Scientist: The target is a DUF2889 domain-containing protein from Pseudomonadota, possibly just one domain of it, paired with a 64-residue minibinder.

Target sequence: MAIAAQPFERHIVYRLERAADGMLILTATLTDRFHDIAVEVRAHPQTLVVHSARADFLRYPCLDCPNAATGMQKLVGLIIGKGLNKALNKALGGITGCGNLRTLLAGLLPLALNARAAAGCQSEEEAQHLIHEQLVGTCAGYAKPPVPGP

Starting binder: SDFDLIKVKFYNKKGQLVSILFSSEEEDVKEMIEEGKKRGQKYYLKKYDLDGKVIEEIKEKLNN

Here is the predicted structure of the unmutated complex.
Amino acid sequence: MAIAAQPFERHIVYRLERAADGMLILTATLTDRFHDIAVEVRAHPQTLVVHSARADFLRYPCLDCPNAATGMQKLVGLIIGKGLNKALNKALGGITGCGNLRTLLAGLLPLALNARAAAGCQSEEEAQHLIHEQLVGTCAGYAKPPVPGP
Amino acid sequence: SDFDLIKVKFYNKKGQLVSILFSSEEEDVKEMIEEGKKRGQKYYLKKYDLDGKVIEEIKEKLNN
Repeated sequence: MAIAAQPFERHIVYRLERAADGMLILTATLTDRFHDIAVEVRAHPQTLVVHSARADFLRYPCLDCPNAATGMQKLVGLIIGKGLNKALNKALGGITGCGNLRTLLAGLLPLALNARAAAGCQSEEEAQHLIHEQLVGTCAGYAKPPVPGP
Repeated sequence: SDFDLIKVKFYNKKGQLVSILFSSEEEDVKEMIEEGKKRGQKYYLKKYDLDGKVIEEIKEKLNN
């Protein structure tokens, strides 16, 4: 018999789009019983250099939660690529309040790699080959290097 | 490109910090400040040169 208590749900949405000037706009929202947090990162579509980073705390459980956004400063100038998780841990790691931002950004920022790979490709096969190279060693489906393309 | 860093803190009407923006793009900053004003927010802006020296500072008071 189900308990009358309401289930705890968390909704995370990632979105990538282009601004009118061609800049990548990477947005994420996290909504649950205690939080309504949005992040926005703008990055150059080819170099993947981060030009801006913003965190909005629309609902949060404590007065100090917005101060956790100070680590976002370290994202400006970062090149999204290899070593991203290390950079995120360095900027936003450790203590309570940065964990949600780190989780959001770790899921969000790699979309820029996929977008660049797809935009630079002449075919879907070429794009899939580039994505495979990025994922080698991350799961059983990518245990081997990609087969050279046409 | 090399750029000066802009940091903007946004505060609600109760004086609570609710948002922080870091940017090298002045037009993005202007856009976000205007969006904050629509929500009744005030802002505190600092601009830093590449050496980390503050070269501009604006603090909008809650009850102008």

Where is the site?

Colleague: It spans a target strand, H51 to F57, and a helical stretch, P66 to Q73, with E40, R42 and V76 nearby. The binder's second strand pairs with that target strand through backbone hydrogen bonds, while its first helix faces the target's R42 and R54. All structures and binding effects here are computed, with no experimental test.

Scientist: What happens with L17H and F22K in the binder?

Colleague: Predicted affinity is lower. In the template, our best design so far, L17 touches the target's P66, and F22 rests against its T70, M72 and Q73. The mutant has no reliable placement, but both contacts plausibly suit nonpolar side chains better.

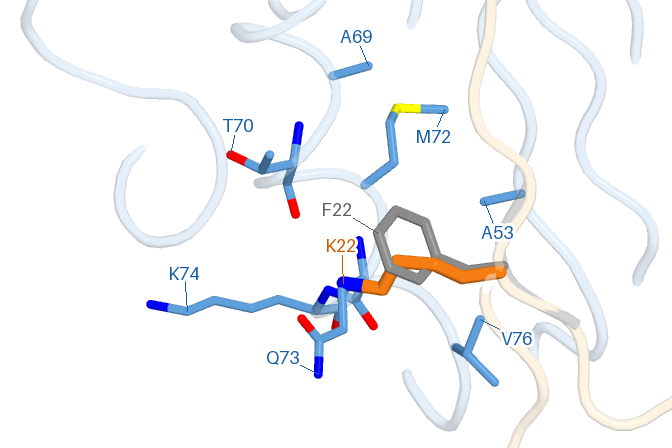
F22K overlaid on the template's pose near target T70, M72 and Q73, with the old side chain gray, the new one orange and target residues blue. In every panel, a dashed line is a polar contact in that particular model; the text goes by what most predictions agree on, which may be fewer bonds.

Scientist: How about S24R with E25T?

Colleague: The pair lowers predicted affinity. Both original residues hydrogen-bond to the target's H51, S24 through the backbone. With the mutant's position uncertain, it is unclear which bonds survive.

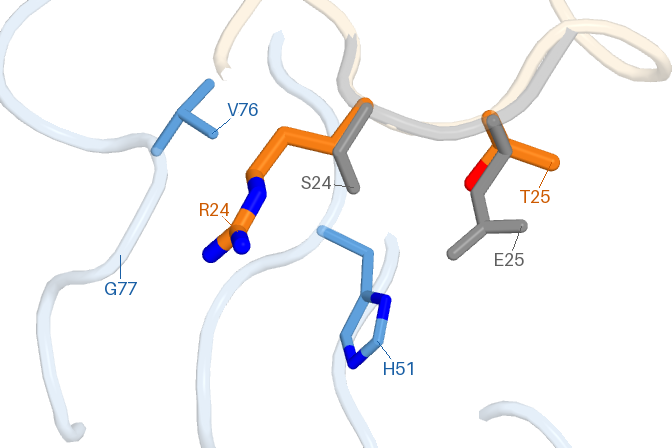
S24R and E25T overlaid on the template's pose beside target H51 and V76.

Scientist: And I20T with S23N?

Colleague: Affinity is predicted to be lower. I20 contacts the target's A69, and S23 its S52. Threonine may be too polar beside alanine, though the mutant gives no dependable pose to check.

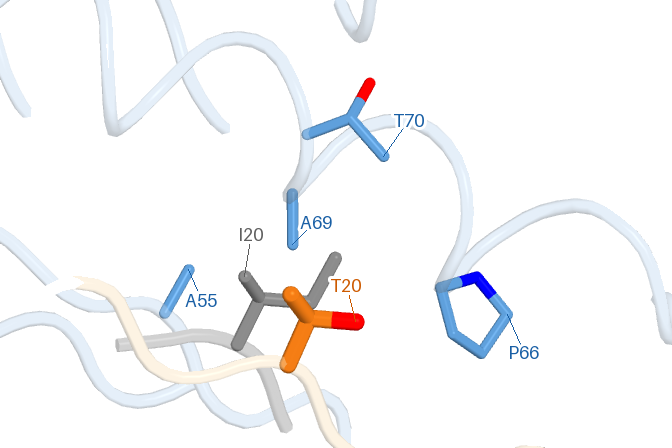
I20T near target A55, P66 and A69.

Scientist: What do F3R and L5E do?

Colleague: They give lower predicted affinity. F3 only grazes the target's V76, while L5 leans on both Q73 and V76. Charges may be unwelcome beside that valine, but the new contacts are unresolved.

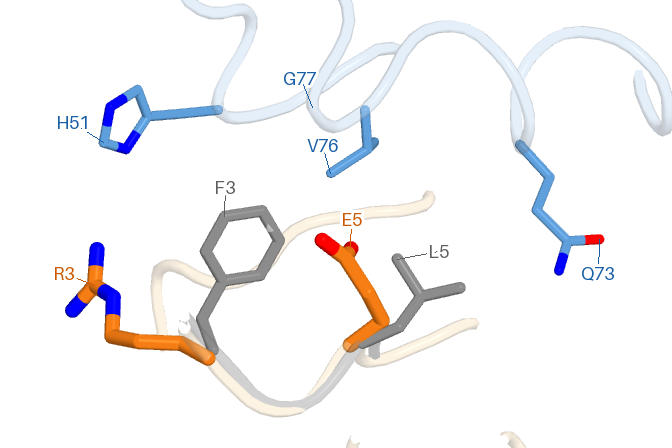
F3R and L5E overlaid on the template's pose near target Q73 and V76.

Scientist: Suppose we combine L21K and F22A?

Colleague: Modeled affinity is lower, and the placement is uncertain. L21 lies along the target's R54, which lysine could repel. Alanine also removes the ring that meets the target's helix, so either mutation could be responsible.

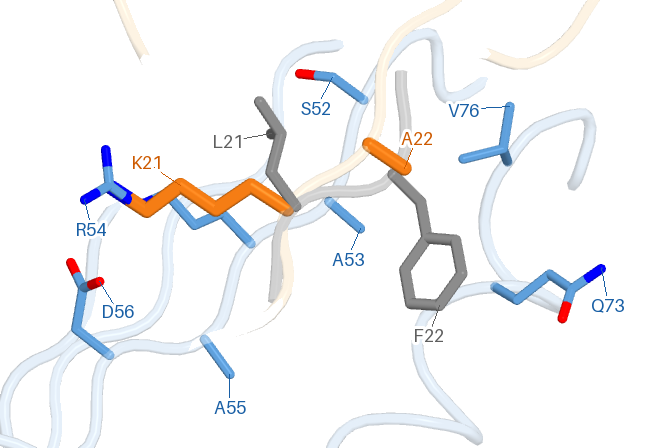
L21K and F22A overlaid on the template's pose near target R54, Q73 and V76.

Scientist: What about L17I with S24K?

Colleague: Predicted affinity is much higher, and this becomes the template. I17 still touches the target's P66. K24 keeps the backbone bond to the target's H51 and reaches V76, presumably with its long hydrocarbon stem. Elsewhere, the binder's E35 gains a salt bridge to the target's R54, while I20 leaves the target's A69. Neither mutation can take the credit alone.

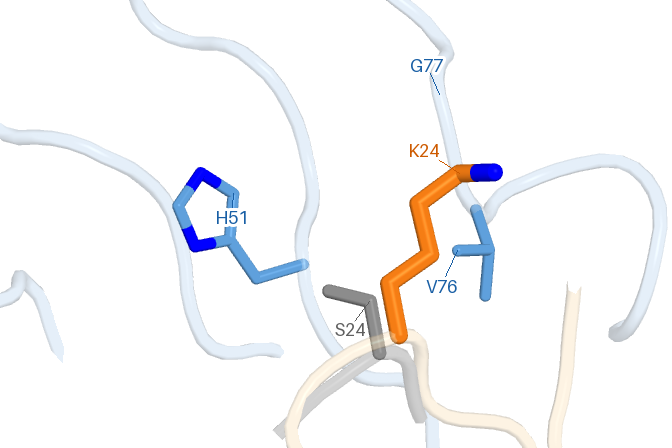
S24K beside target H51, V76 and G77.

Scientist: From there, V18H and F22W?

Colleague: Expected affinity is far lower, with no trustworthy binding geometry. V18 pairs with the target's F57 through the backbone. Histidine favors strands less than valine, and tryptophan may be too bulky for F22's space.

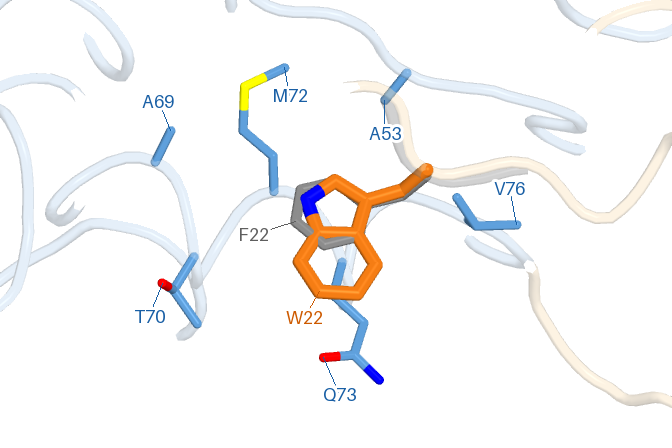
F22W near target T70, M72 and Q73.

Scientist: What does F22L do alone?

Colleague: It makes predicted affinity much lower. The template's ring meets the target's T70, M72 and Q73, whereas the mutant has no settled position. Since leucine is also hydrophobic, the ring's size and flat shape probably matter.

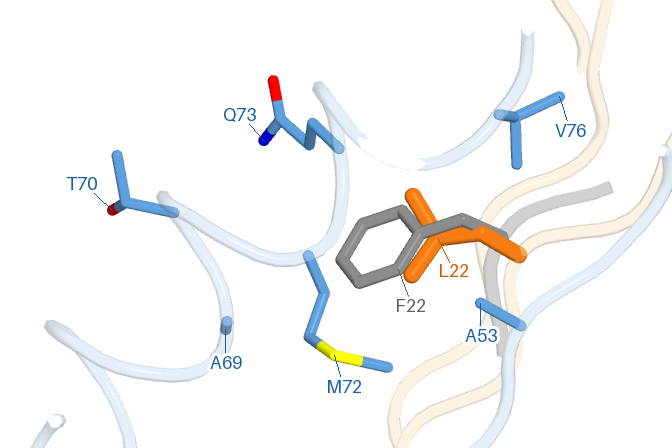
F22L near target A69, M72 and Q73.

Scientist: And I17N together with I20L?

Colleague: Affinity comes out far lower in the prediction. Both isoleucines touch the target's P66. Asparagine adds polarity and leucine moves the side-chain branch outward, either of which might spoil that fit, though the new arrangement is uncertain.

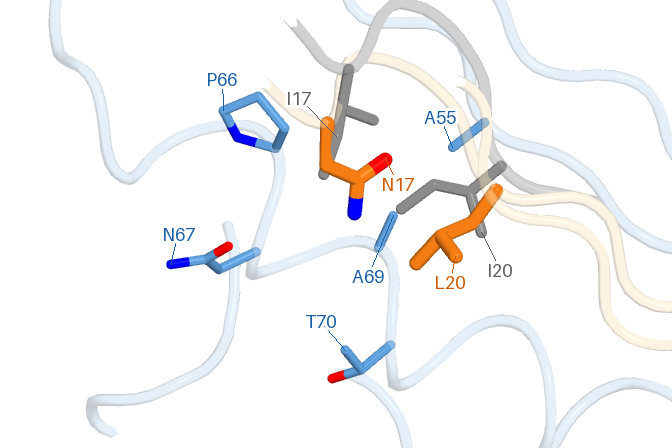
I17N and I20L around target A55, P66 and A69.

Scientist: How does F22H with D28T fare?

Colleague: Its predicted affinity is much lower, without a credible pose. Histidine offers a smaller, more polar ring to the target's helix. Threonine cannot reproduce D28's salt bridge to the target's R42, and may lose its hydrogen bond to S52.

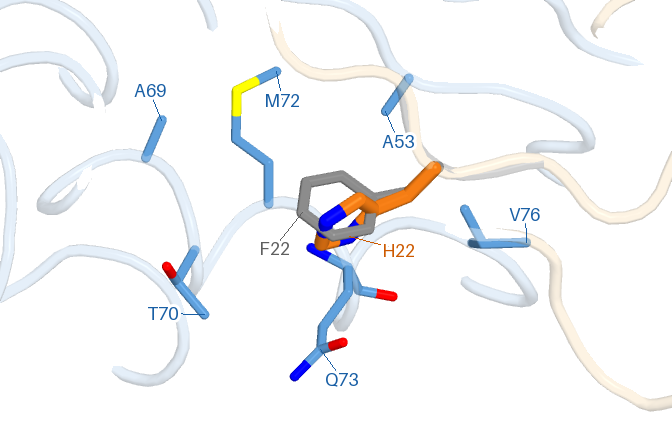
F22H overlaid on the template's pose near target T70, M72 and Q73.

Scientist: What about F22Y and M32I?

Colleague: Together they lower modeled affinity. Y22 keeps the backbone bond to the target's A53 and contact with M72 and Q73, but loses T70. I32 touches the target's R54 as methionine does, while I17 slips off the target's P66. The added hydroxyl may shift the fit.

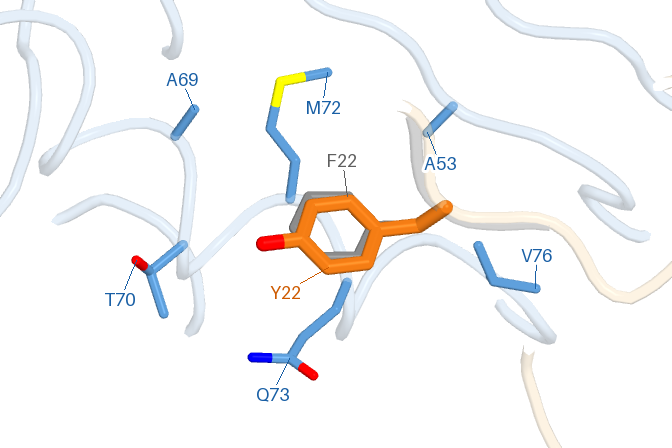
F22Y beside target T70, M72 and Q73.

Scientist: And I20Y with F22M?

Colleague: Much lower affinity is predicted. Tyrosine could crowd I20's spot by the target's P66, and flexible methionine gives up F22's flat face. The mutant's contacts cannot be read reliably.

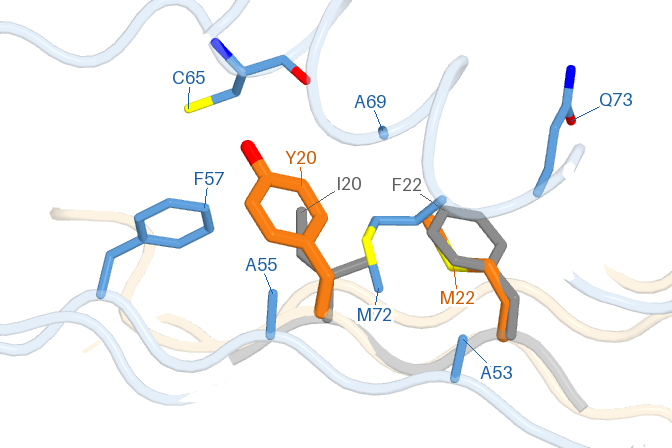
I20Y and F22M near target F57, A69 and M72.

Scientist: What comes of I20V and M32Q?

Colleague: Predicted affinity is higher, so both carry forward. V20 keeps the backbone bond to the target's A55 but no longer touches P66. Q32 retains contact with the target's R54 and adds a hydrogen bond, a plausible benefit of its amide. S19 also bonds to that arginine, and E25 gains a salt bridge to the target's R42. Meanwhile, the binder's E31 and E35 lose their salt bridges, and D28 ends up near the target's E40.

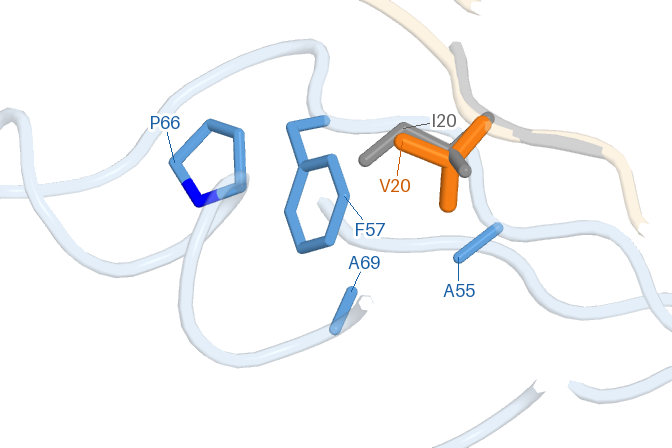
I20V near target A55, P66 and A69.

Scientist: What about D28H by itself?

Colleague: It gives higher predicted affinity and joins the template. D28 sits close to the target's negative E40, whereas H28 rests against R42. Relief of charge repulsion is a likely reason. The gain comes despite E25 losing its hydrogen bond to the target's H51, and Q32 fitting less closely against the target's R54.

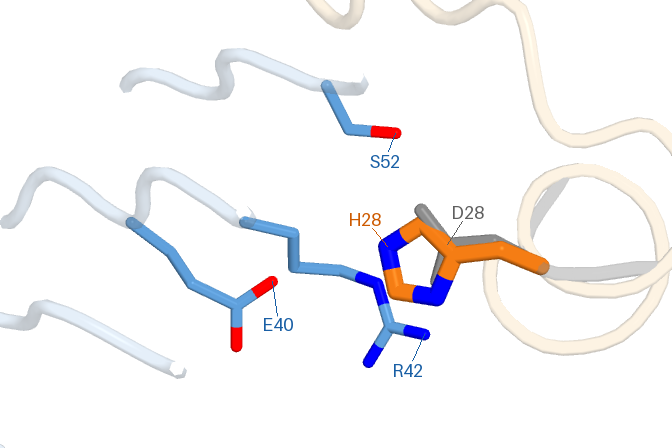
D28H among target E40, R42 and S52.

Scientist: Then Q16W with H28Y?

Colleague: Predicted affinity is far lower. Q16 has no lasting target contact, while W16 reaches the target's L63. Y28 keeps touching the target's R42, adds S52 and hydrogen-bonds to E40. S19 gains a bond to the target's A55 backbone, but K7 loses its bond to the target's Q73. These contacts don't readily explain so large a drop.

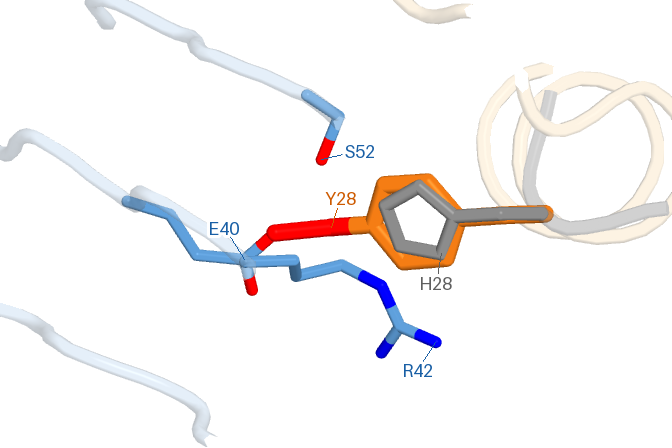
H28Y among target E40, R42 and S52.

Scientist: And V20I with H28E?

Colleague: Here the model predicts lower affinity. I20 keeps the backbone pairing but loses valine's contact with the target's A69. E28 still touches the target's R42 and bonds to S52, yet returns a negative charge beside E40. That repulsion may outweigh contacts gained elsewhere, although V20I could contribute too.

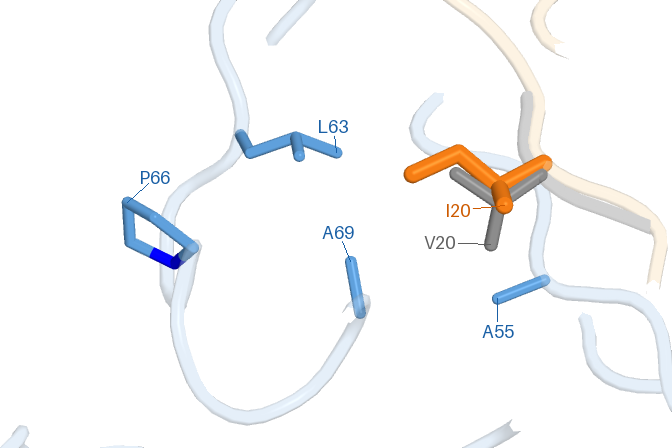
V20I near target A55, P66 and A69.

Scientist: What happens with K9T and V18Y?

Colleague: Modeled affinity is much lower. Neither residue at binder position 9 holds a target contact. Y18 preserves the backbone bond to the target's F57 and adds contact with L58, but K7 loses the target's Q73 and F22 loses T70. The mutant may sit less snugly against the helix.

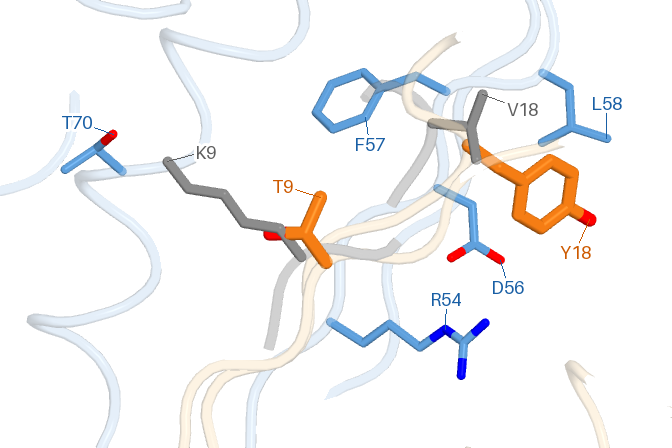
K9T and V18Y with target D56, F57 and L58.

Scientist: Which design is best overall?

Colleague: The one carrying L17I, I20V, S24K, D28H and M32Q. Its predicted affinity is far higher than the starting binder's, and its interface is modeled with confidence.

Final binder: SDFDLIKVKFYNKKGQIVSVLFSKEEEHVKEQIEEGKKRGQKYYLKKYDLDGKVIEEIKEKLNN

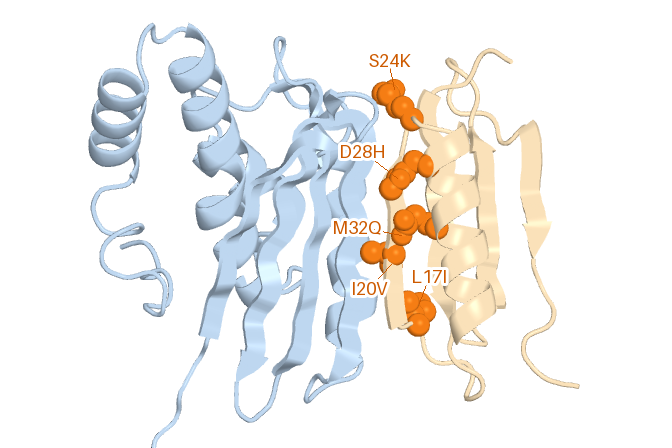
The whole final complex, with the target pale blue, the binder pale orange and side chains that differ from the start as orange spheres.

Scientist: So what does this target want from a binder?

Colleague: The predictions favor strand pairing, with binder positions 18, 20, 22 and 24 bonded to the target's F57, A55, A53 and H51 backbone. Phenylalanine at 22 has the clearest support, since leucine alone is much worse and every mutant replacing it falls short. Around it, the favored design places nonpolar I17 and V20 against the target's P66 and A69, with L5 and K24's stem against V76.

Polar partners complete the interface: K7 for the target's Q73, S19 and Q32 for R54, and E25 for R42. At binder position 28, histidine is favored over an acid beside the target's E40.

The predictions discourage polar replacements at the nonpolar contacts and large rings at binder positions 18 and 20, though that evidence comes from paired mutations. Extra contacts alone do not ensure higher predicted affinity, so be wary of any that cost the binder its existing fit against the target's helix.